# A nanobody against MLP-like protein 328

A helical histidine, whose ring can both pack against a side chain and hydrogen-bond to it, marked the site studied on MLP-like protein 328 from Arabidopsis thaliana. The site also included a strand proline and several acidic residues.

Target sequence: MATSGTYVTEVPLKGSAEKHYKRWRSENHLFPDAIGHHIQGVTIHDGEWDSHGAIKIWNYTCDGKPEVFKERREIDDENMAVTFRGLEGHVMEQLKVYDVIFQFIQKSPDDIICKITMIWEKQNDDMPEPSNYMKFVKSLAADMDDHVLKA

Starting nanobody (VHH): QWQLVESGGGLVQAGGSLRLSCTASGFTEDEDNVGWYRQTAGNEREWVAFIQEEDITKYADSVKGRFTISRDNAKNTVYLQMNSLKPEDTAVYYCATTDGRPGAYMSYWGQGTPVTVSS

The two are predicted to dock like this:
Amino acid sequence: MATSGTYVTEVPLKGSAEKHYKRWRSENHLFPDAIGHHIQGVTIHDGEWDSHGAIKIWNYTCDGKPEVFKERREIDDENMAVTFRGLEGHVMEQLKVYDVIFQFIQKSPDDIICKITMIWEKQNDDMPEPSNYMKFVKSLAADMDDHVLKA
Amino acid sequence: QWQLVESGGGLVQAGGSLRLSCTASGFTEDEDNVGWYRQTAGNEREWVAFIQEEDITKYADSVKGRFTISRDNAKNTVYLQMNSLKPEDTAVYYCATTDGRPGAYMSYWGQGTPVTVSS
Repeated sequence: MATSGTYVTEVPLKGSAEKHYKRWRSENHLFPDAIGHHIQGVTIHDGEWDSHGAIKIWNYTCDGKPEVFKERREIDDENMAVTFRGLEGHVMEQLKVYDVIFQFIQKSPDDIICKITMIWEKQNDDMPEPSNYMKFVKSLAADMDDHVLKA
Repeated sequence: QWQLVESGGGLVQAGGSLRLSCTASGFTEDEDNVGWYRQTAGNEREWVAFIQEEDITKYADSVKGRFTISRDNAKNTVYLQMNSLKPEDTAVYYCATTDGRPGAYMSYWGQGTPVTVSS
């Protein structure tokens, strides 16, 4: 099994890439009301909701298990991409590198792609690859789609 | 190590009420984030309700308005008051929490308490 790697996937979404990007970039406080079965809470540890370099804490359920995750985000407005850099949490017991990039790309007036890139490195050779976390973040993007609708 | 014990499950008629309890013991009294989950046969556990610091509460859409999560810190106990129960609420109910710091993040579960809602 590989000790480090990069997963890439594309999630087809509807509507405006800018509105989807804004949700992930600046409006994480809306996640519990929108996709509460995945994300039960998001809080600011440092910075503001829309700040480059802000640190946020996520309470979520993955594979039926409650977890916590602390990340510092990087904002790339030119490419409509936000990167969550893993700092602490259950996932960081498994991985020493865990960076997730969400990029929103307008394909046609009503069709977009969320390109998800996950850069990872295991804590040690005995740890599993993070395919379950890739499945989880794909489901977040897919389920958020209805809640960013055409508004 | 945390030890979580659920109680209060049983058989109830549709439209009825039950109150579940989750009592914690061990070194995790400082952790304020507790969730209730439920599981039917052949499915993953599904989140039901969550209570955070300062008693901020969140609920799954399927239970909003019917279930209430609350806490009594003096007893290290979290409650799930379940009203207007439906057959679809039939499941084994688990309480769960996370506890940790860098190098020691853990998820903790009770053994579950079964709830059956008959029509």

All structures were modelled, so every effect on binding is a prediction and not a measurement. Residues are numbered sequentially along each chain, without an antibody scheme.

Initially, the nanobody's CDR3 lay against target P66 to V68, E88 to H90 and E93, while CDR2 and the framework met residues including target P32, Q40 and T61. Each mutant was made from the best nanobody so far, called the template, and compared with it.

## 1. S107T

In CDR3, S107 hydrogen-bonded to target H90 and the backbone of target P66. With threonine there, predicted affinity increased greatly, and the mutant became the template. T107 kept both bonds and added packing against target K65 and P66, although binder A96, M106 and W109 each lost a contact. The extra methyl group probably filled space beside the strand while leaving the hydroxyl in place.

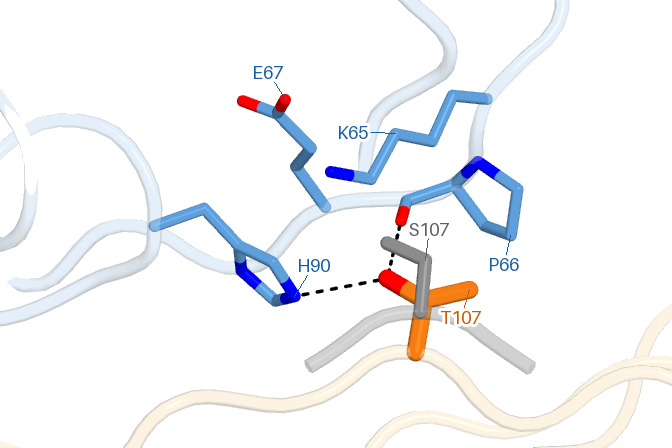
S107T beside target K65, P66, E67 and H90, with the old side chain gray, the new one orange and target residues blue. These views use one predicted model apiece and draw its polar contacts as dashes; the text counts only contacts that most of the models share.

## 2. Y105V

Y105 of CDR3 rested against target V68, E88, G89, H90 and E93 and hydrogen-bonded to E88. Computed binding went down sharply with valine, and tyrosine stayed. The mutant could not be placed reliably on the target. A short side chain without a hydroxyl presumably could not span this patch.

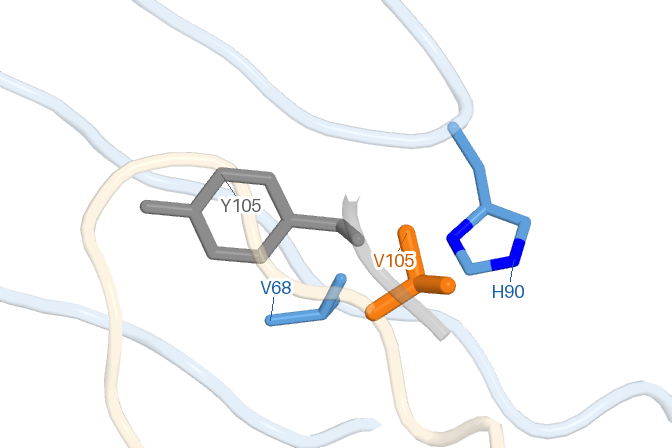
Y105V near target V68 and H90, with the old binder laid onto the new pose.

## 3. M106H

The next CDR3 residue, M106, only grazed target H90. The predicted effect of histidine was negative, and it was discarded. H106 was equally marginal, but other contacts shifted: binder Y105 left target V68 and T107 left target K65. These losses may have outweighed gains that included a salt bridge from binder K58 to target D33.

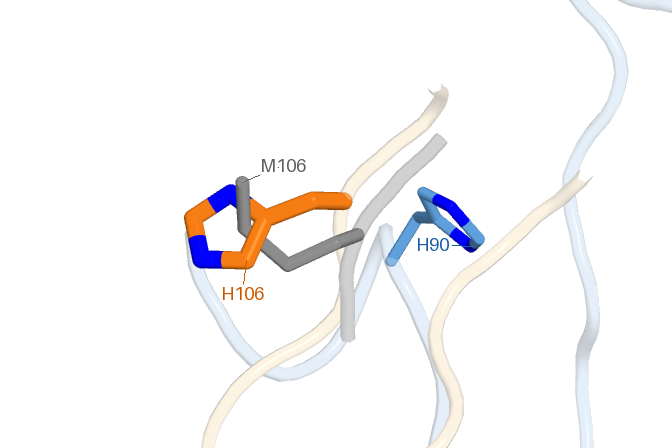
M106H beside target H90.

## 4. K58R

K58 in CDR2 leaned on target P32. Arginine made computed binding go up and was carried forward. R58 showed the same packing, so the contacts did not explain the gain, though its broader charged group may have suited the nearby target D33.

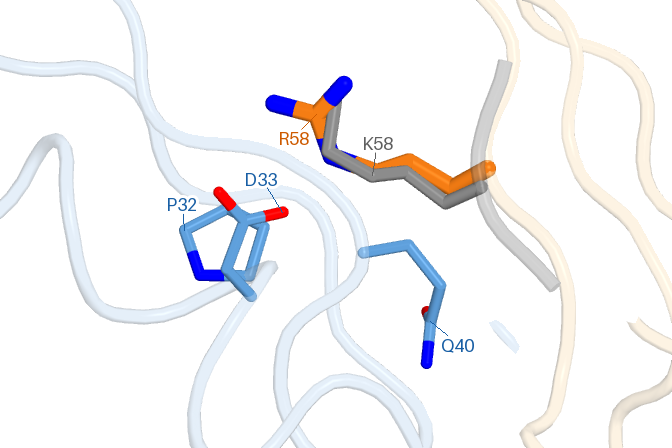
K58R with target P32, D33 and Q40.

## 5. M106A

Binder M106, still at the fringe of target H90, was shortened to alanine. Predicted affinity was essentially unchanged, as was the template. A106 hydrogen-bonded to H90 through its backbone, and the methionine side chain appeared dispensable.

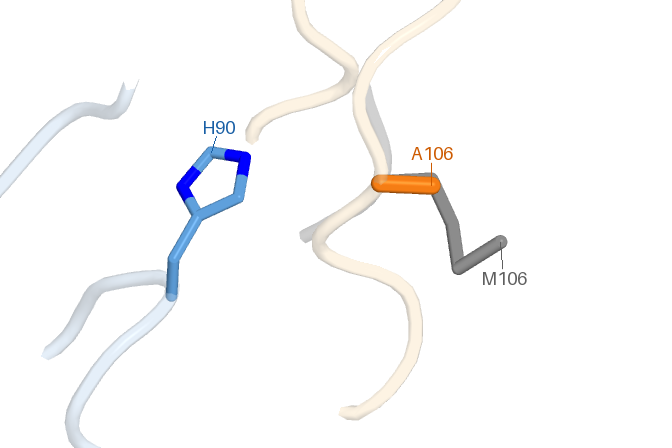
M106A next to target H90.

## 6. G103R and T107D

In CDR3, the G103 backbone bonded to target E93, while T107 engaged target K65, P66 and H90. Changing both had a strongly negative predicted effect, and neither was kept. No dependable arrangement of the complex emerged. Aspartate lacks threonine's hydroxyl donor and methyl group, a plausible cause that this pair could not isolate.

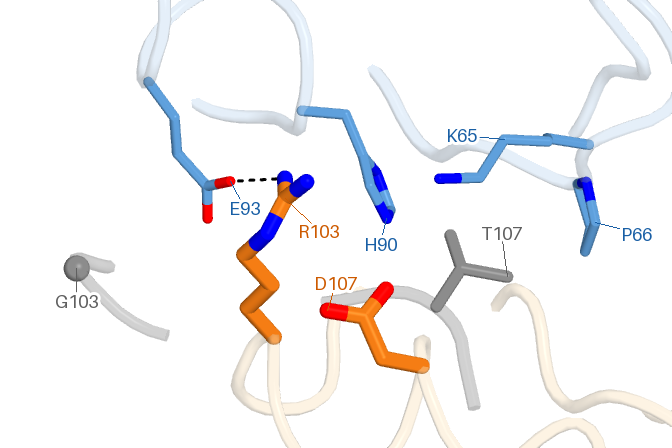
T107D and G103R with target K65, P66, H90 and E93.

## 7. G100K

G100 in CDR3 had no lasting contact with the target. Predicted affinity decreased with lysine, so glycine remained. K100 found no steady partner either, while binder T98, Y105 and T107 lost some packing, though Y105 gained a backbone bond to target E93. Glycine's flexibility may have helped the loop settle.

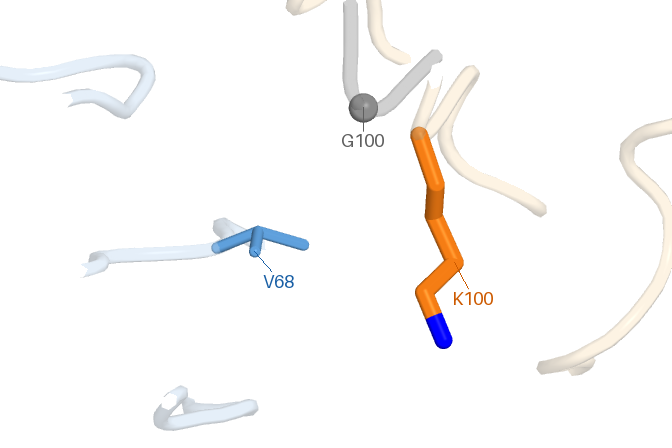
G100K with target V68.

## 8. T107N

Binder T107 packed against target K65 and P66 and bonded to H90 and the P66 backbone. With asparagine, computed binding went down steeply, and the template stood. N107 retained only the bond to P66, and binder Y105 lost its packing against target E88. The longer amide apparently could not reproduce threonine's compact pairing of hydroxyl and methyl.

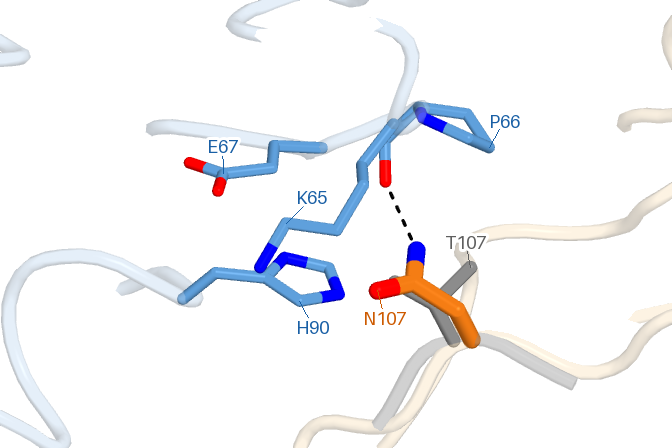
T107N among target K65, P66, E67 and H90.

## 9. I56R and G103R

I56 in CDR2 had no steady partner, and binder G103 made its backbone bond to target E93. The predicted effect of arginine at both was neutral, and the pair was set aside. R56 brushed target T43, and R103 lost the E93 bond, which therefore seemed inessential.

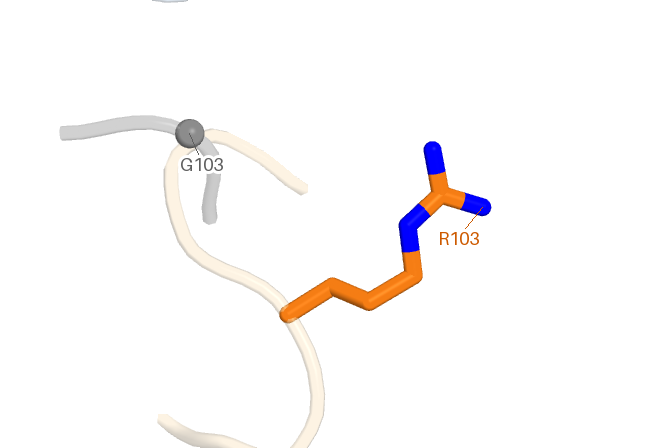
G103R, with the old binder overlaid on the new pose and no target residue close enough to draw.

## 10. T98H and M106T

T98 in CDR3 sat against target P66, E67 and H90, and M106 skimmed H90. Predicted affinity decreased for the double mutant, which was dropped. T106 remained peripheral, while H98 left H90, reached target Q40, N59 and Y60, and bonded to the E67 backbone. Binder T107 lost its H90 bond, suggesting that the new contacts came at the expense of better ones.

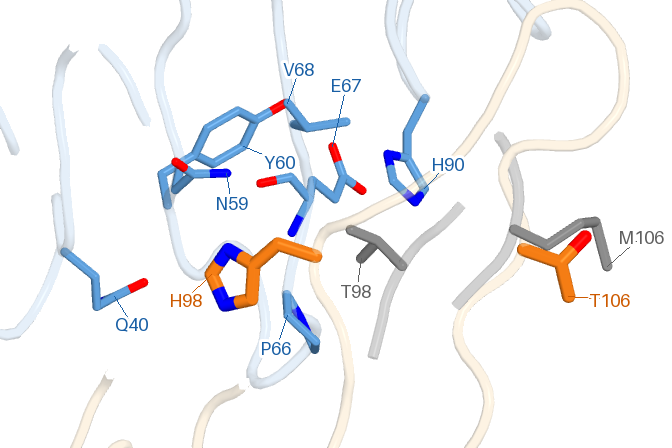
T98H and M106T with target Q40, N59, Y60, P66, E67, V68 and H90.

## 11. G103R and Y105L

Binder G103 bonded to target E93, and Y105 covered the patch from target V68 to E88, H90 and E93. Computed binding went far down when both were replaced, leaving the template in place. R103 had no stable contact, and L105 held only target V68 and G89. Given the earlier valine result, loss of the tyrosine was the likelier cause.

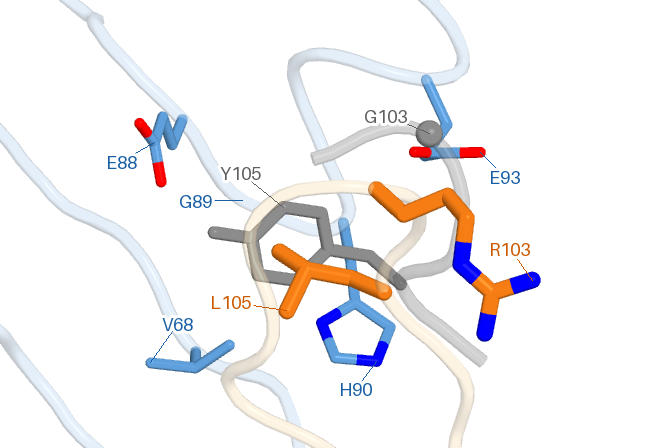
Y105L and G103R with target V68, E88, G89, H90 and E93.

## 12. P102V and G103A

P102 in CDR3 lightly touched target E88 and E93, next to the bond from G103 to E93. Predicted affinity stayed about level, and the changes were not adopted. Neither new residue kept a steady contact, so this stretch probably contributed little.

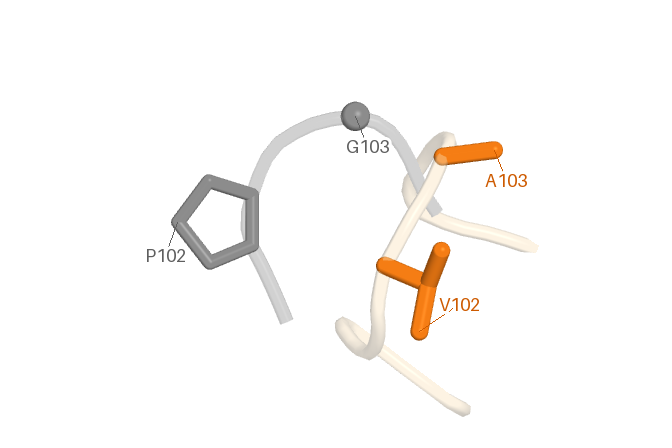
P102V and G103A, with the old binder superimposed on the new pose and no target residue near enough to draw.

## 13. A104K

A104 in CDR3 made only glancing contact with target E93. Lysine left computed binding about the same and was not retained. K104 formed no salt bridge with E93; proximity to an opposite charge was apparently not enough.

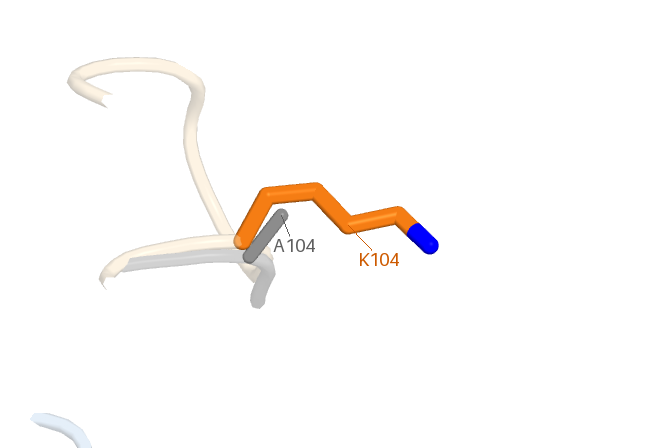
A104K, with no target residue within drawing range.

## 14. Q52N and G103R

Q52 in CDR2 grazed target Q40, G41 and T43, while binder G103 bonded to target E93. The predicted effect was positive, and both changes entered the template. Neither new residue contacted the target steadily, and binder Y105 lost its packing against E93, so the contacts left the gain unexplained. Neither change was tested alone.

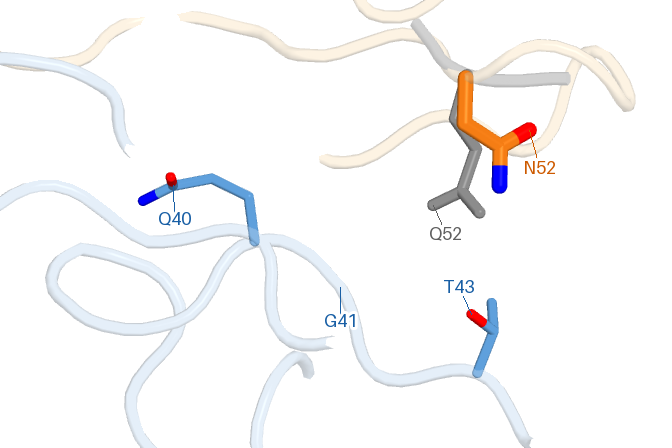
Q52N near target Q40, G41 and T43.

## 15. R58Q

In this template, R58 of CDR2 lay against target P32 and formed a salt bridge with target D33. Predicted affinity decreased with glutamine, so arginine stayed. Q58 kept the packing but offered D33 only a neutral hydrogen bond, suggesting that the positive charge mattered.

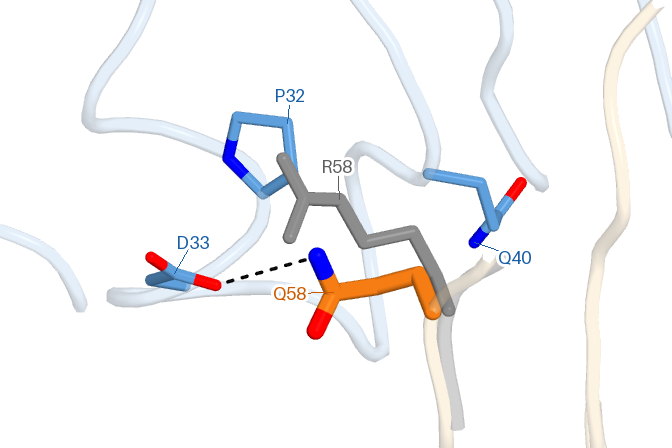
R58Q with target P32, D33 and Q40.

## 16. M106G and T107V

Binder M106 brushed target H90, while T107 both packed and hydrogen-bonded between the target's strand and H90. Computed binding went down slightly, and the template was kept. V107 held only the packing against target P66. New backbone bonds from binder G106 and Y105 to H90, and a salt bridge from binder R103 to target E93, may have partly offset the missing hydroxyl.

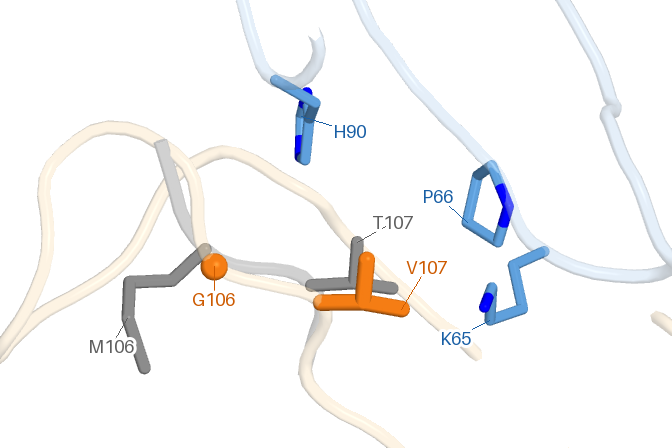
T107V and M106G beside target K65, P66 and H90.

## 17. A104H and M106L

In CDR3, A104 and M106 just reached target E93 and H90, respectively. The predicted effect was negligible, and the template did not change. L106 stayed marginal, while binder H104 and Y105 gained backbone bonds to E93. Once more, bonds to this glutamate seemed to count for little.

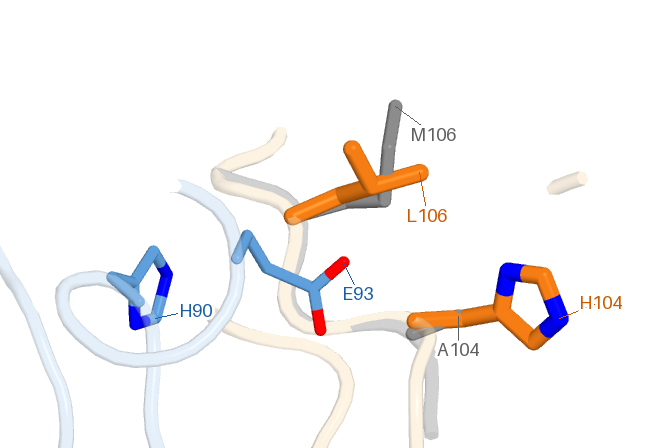
A104H and M106L with target H90 and E93.

## 18. M106A

Alanine again replaced binder M106 at the edge of target H90, now alongside N52 and R103. Predicted affinity held steady, and methionine remained. A106 scarcely met H90, and binder Y105 and T107 lost their packing against target V68 and K65. The same losses had accompanied M106H, so they probably did not explain that result alone.

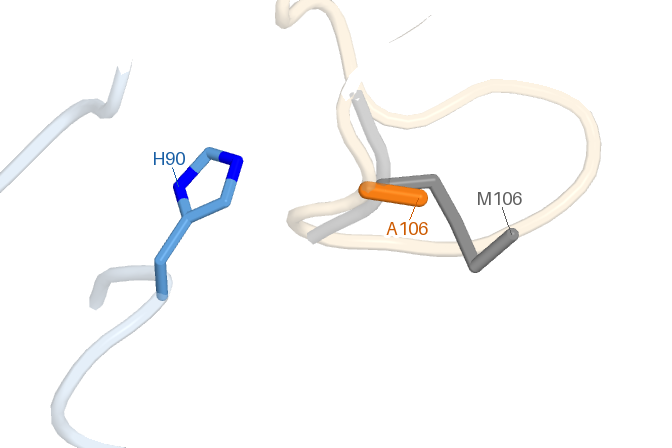
M106A beside target H90.

## 19. Y105E and M106T

Binder Y105 covered target V68, E88, G89 and H90 and bonded to E88, while M106 grazed H90. Predicted affinity decreased greatly, and the mutant was discarded. T106 remained peripheral. E105 kept some packing but lost the hydrogen bond and placed a negative charge beside E88, making repulsion a likely contributor.

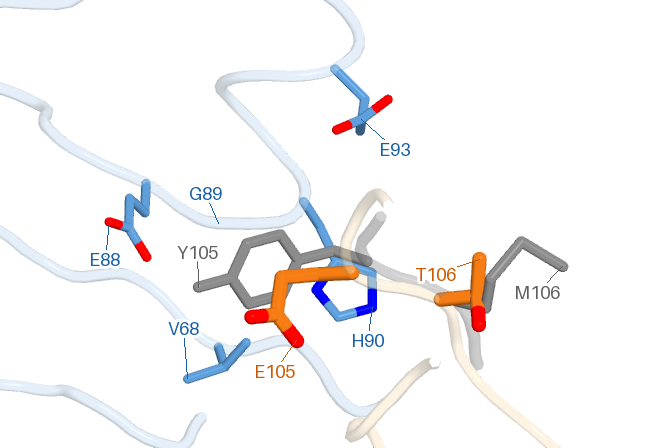
Y105E and M106T with target V68, E88, G89, H90 and E93.

## What the predictions favored

The best design carried Q52N, K58R, G103R and S107T. Its computed binding was far better than that of the start, and its interface was modelled with confidence.

Final sequence: QWQLVESGGGLVQAGGSLRLSCTASGFTEDEDNVGWYRQTAGNEREWVAFINEEDITRYADSVKGRFTISRDNAKNTVYLQMNSLKPEDTAVYYCATTDGRPRAYMTYWGQGTPVTVSS

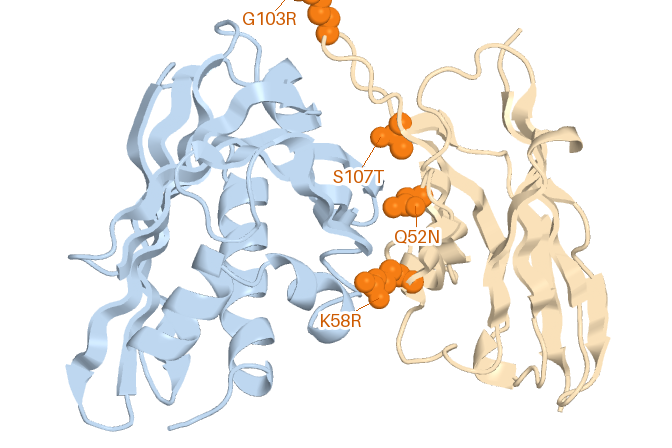
The whole final complex, with the target pale blue, the binder pale orange and side chains that differ from the start as orange spheres.

The predictions favored two CDR3 anchors around target H90. Binder position 105 did best with tyrosine, its ring on target V68, G89 and H90 and a hydrogen bond reaching E88. Position 107 did best with threonine, which packed against target K65 and P66 while bonding to H90 and the P66 backbone. In CDR2, arginine was preferred at 58, beside target P32 and D33. Binder T98 supported the anchors, and Y37, W47, F50 and W109 supplied aromatic packing, though these four were never varied.

The predictions disfavored mutants with aliphatic or acidic residues at binder position 105, asparagine or aspartate at 107, lysine at 100, or histidine at 106, as well as the pair T98H and M106T. Positions 102 to 104 tolerated varied side chains, and 106 accepted alanine or leucine. Extra contacts with target E93 seemed worth little compared with preserving the fit around target P66, E88 and H90.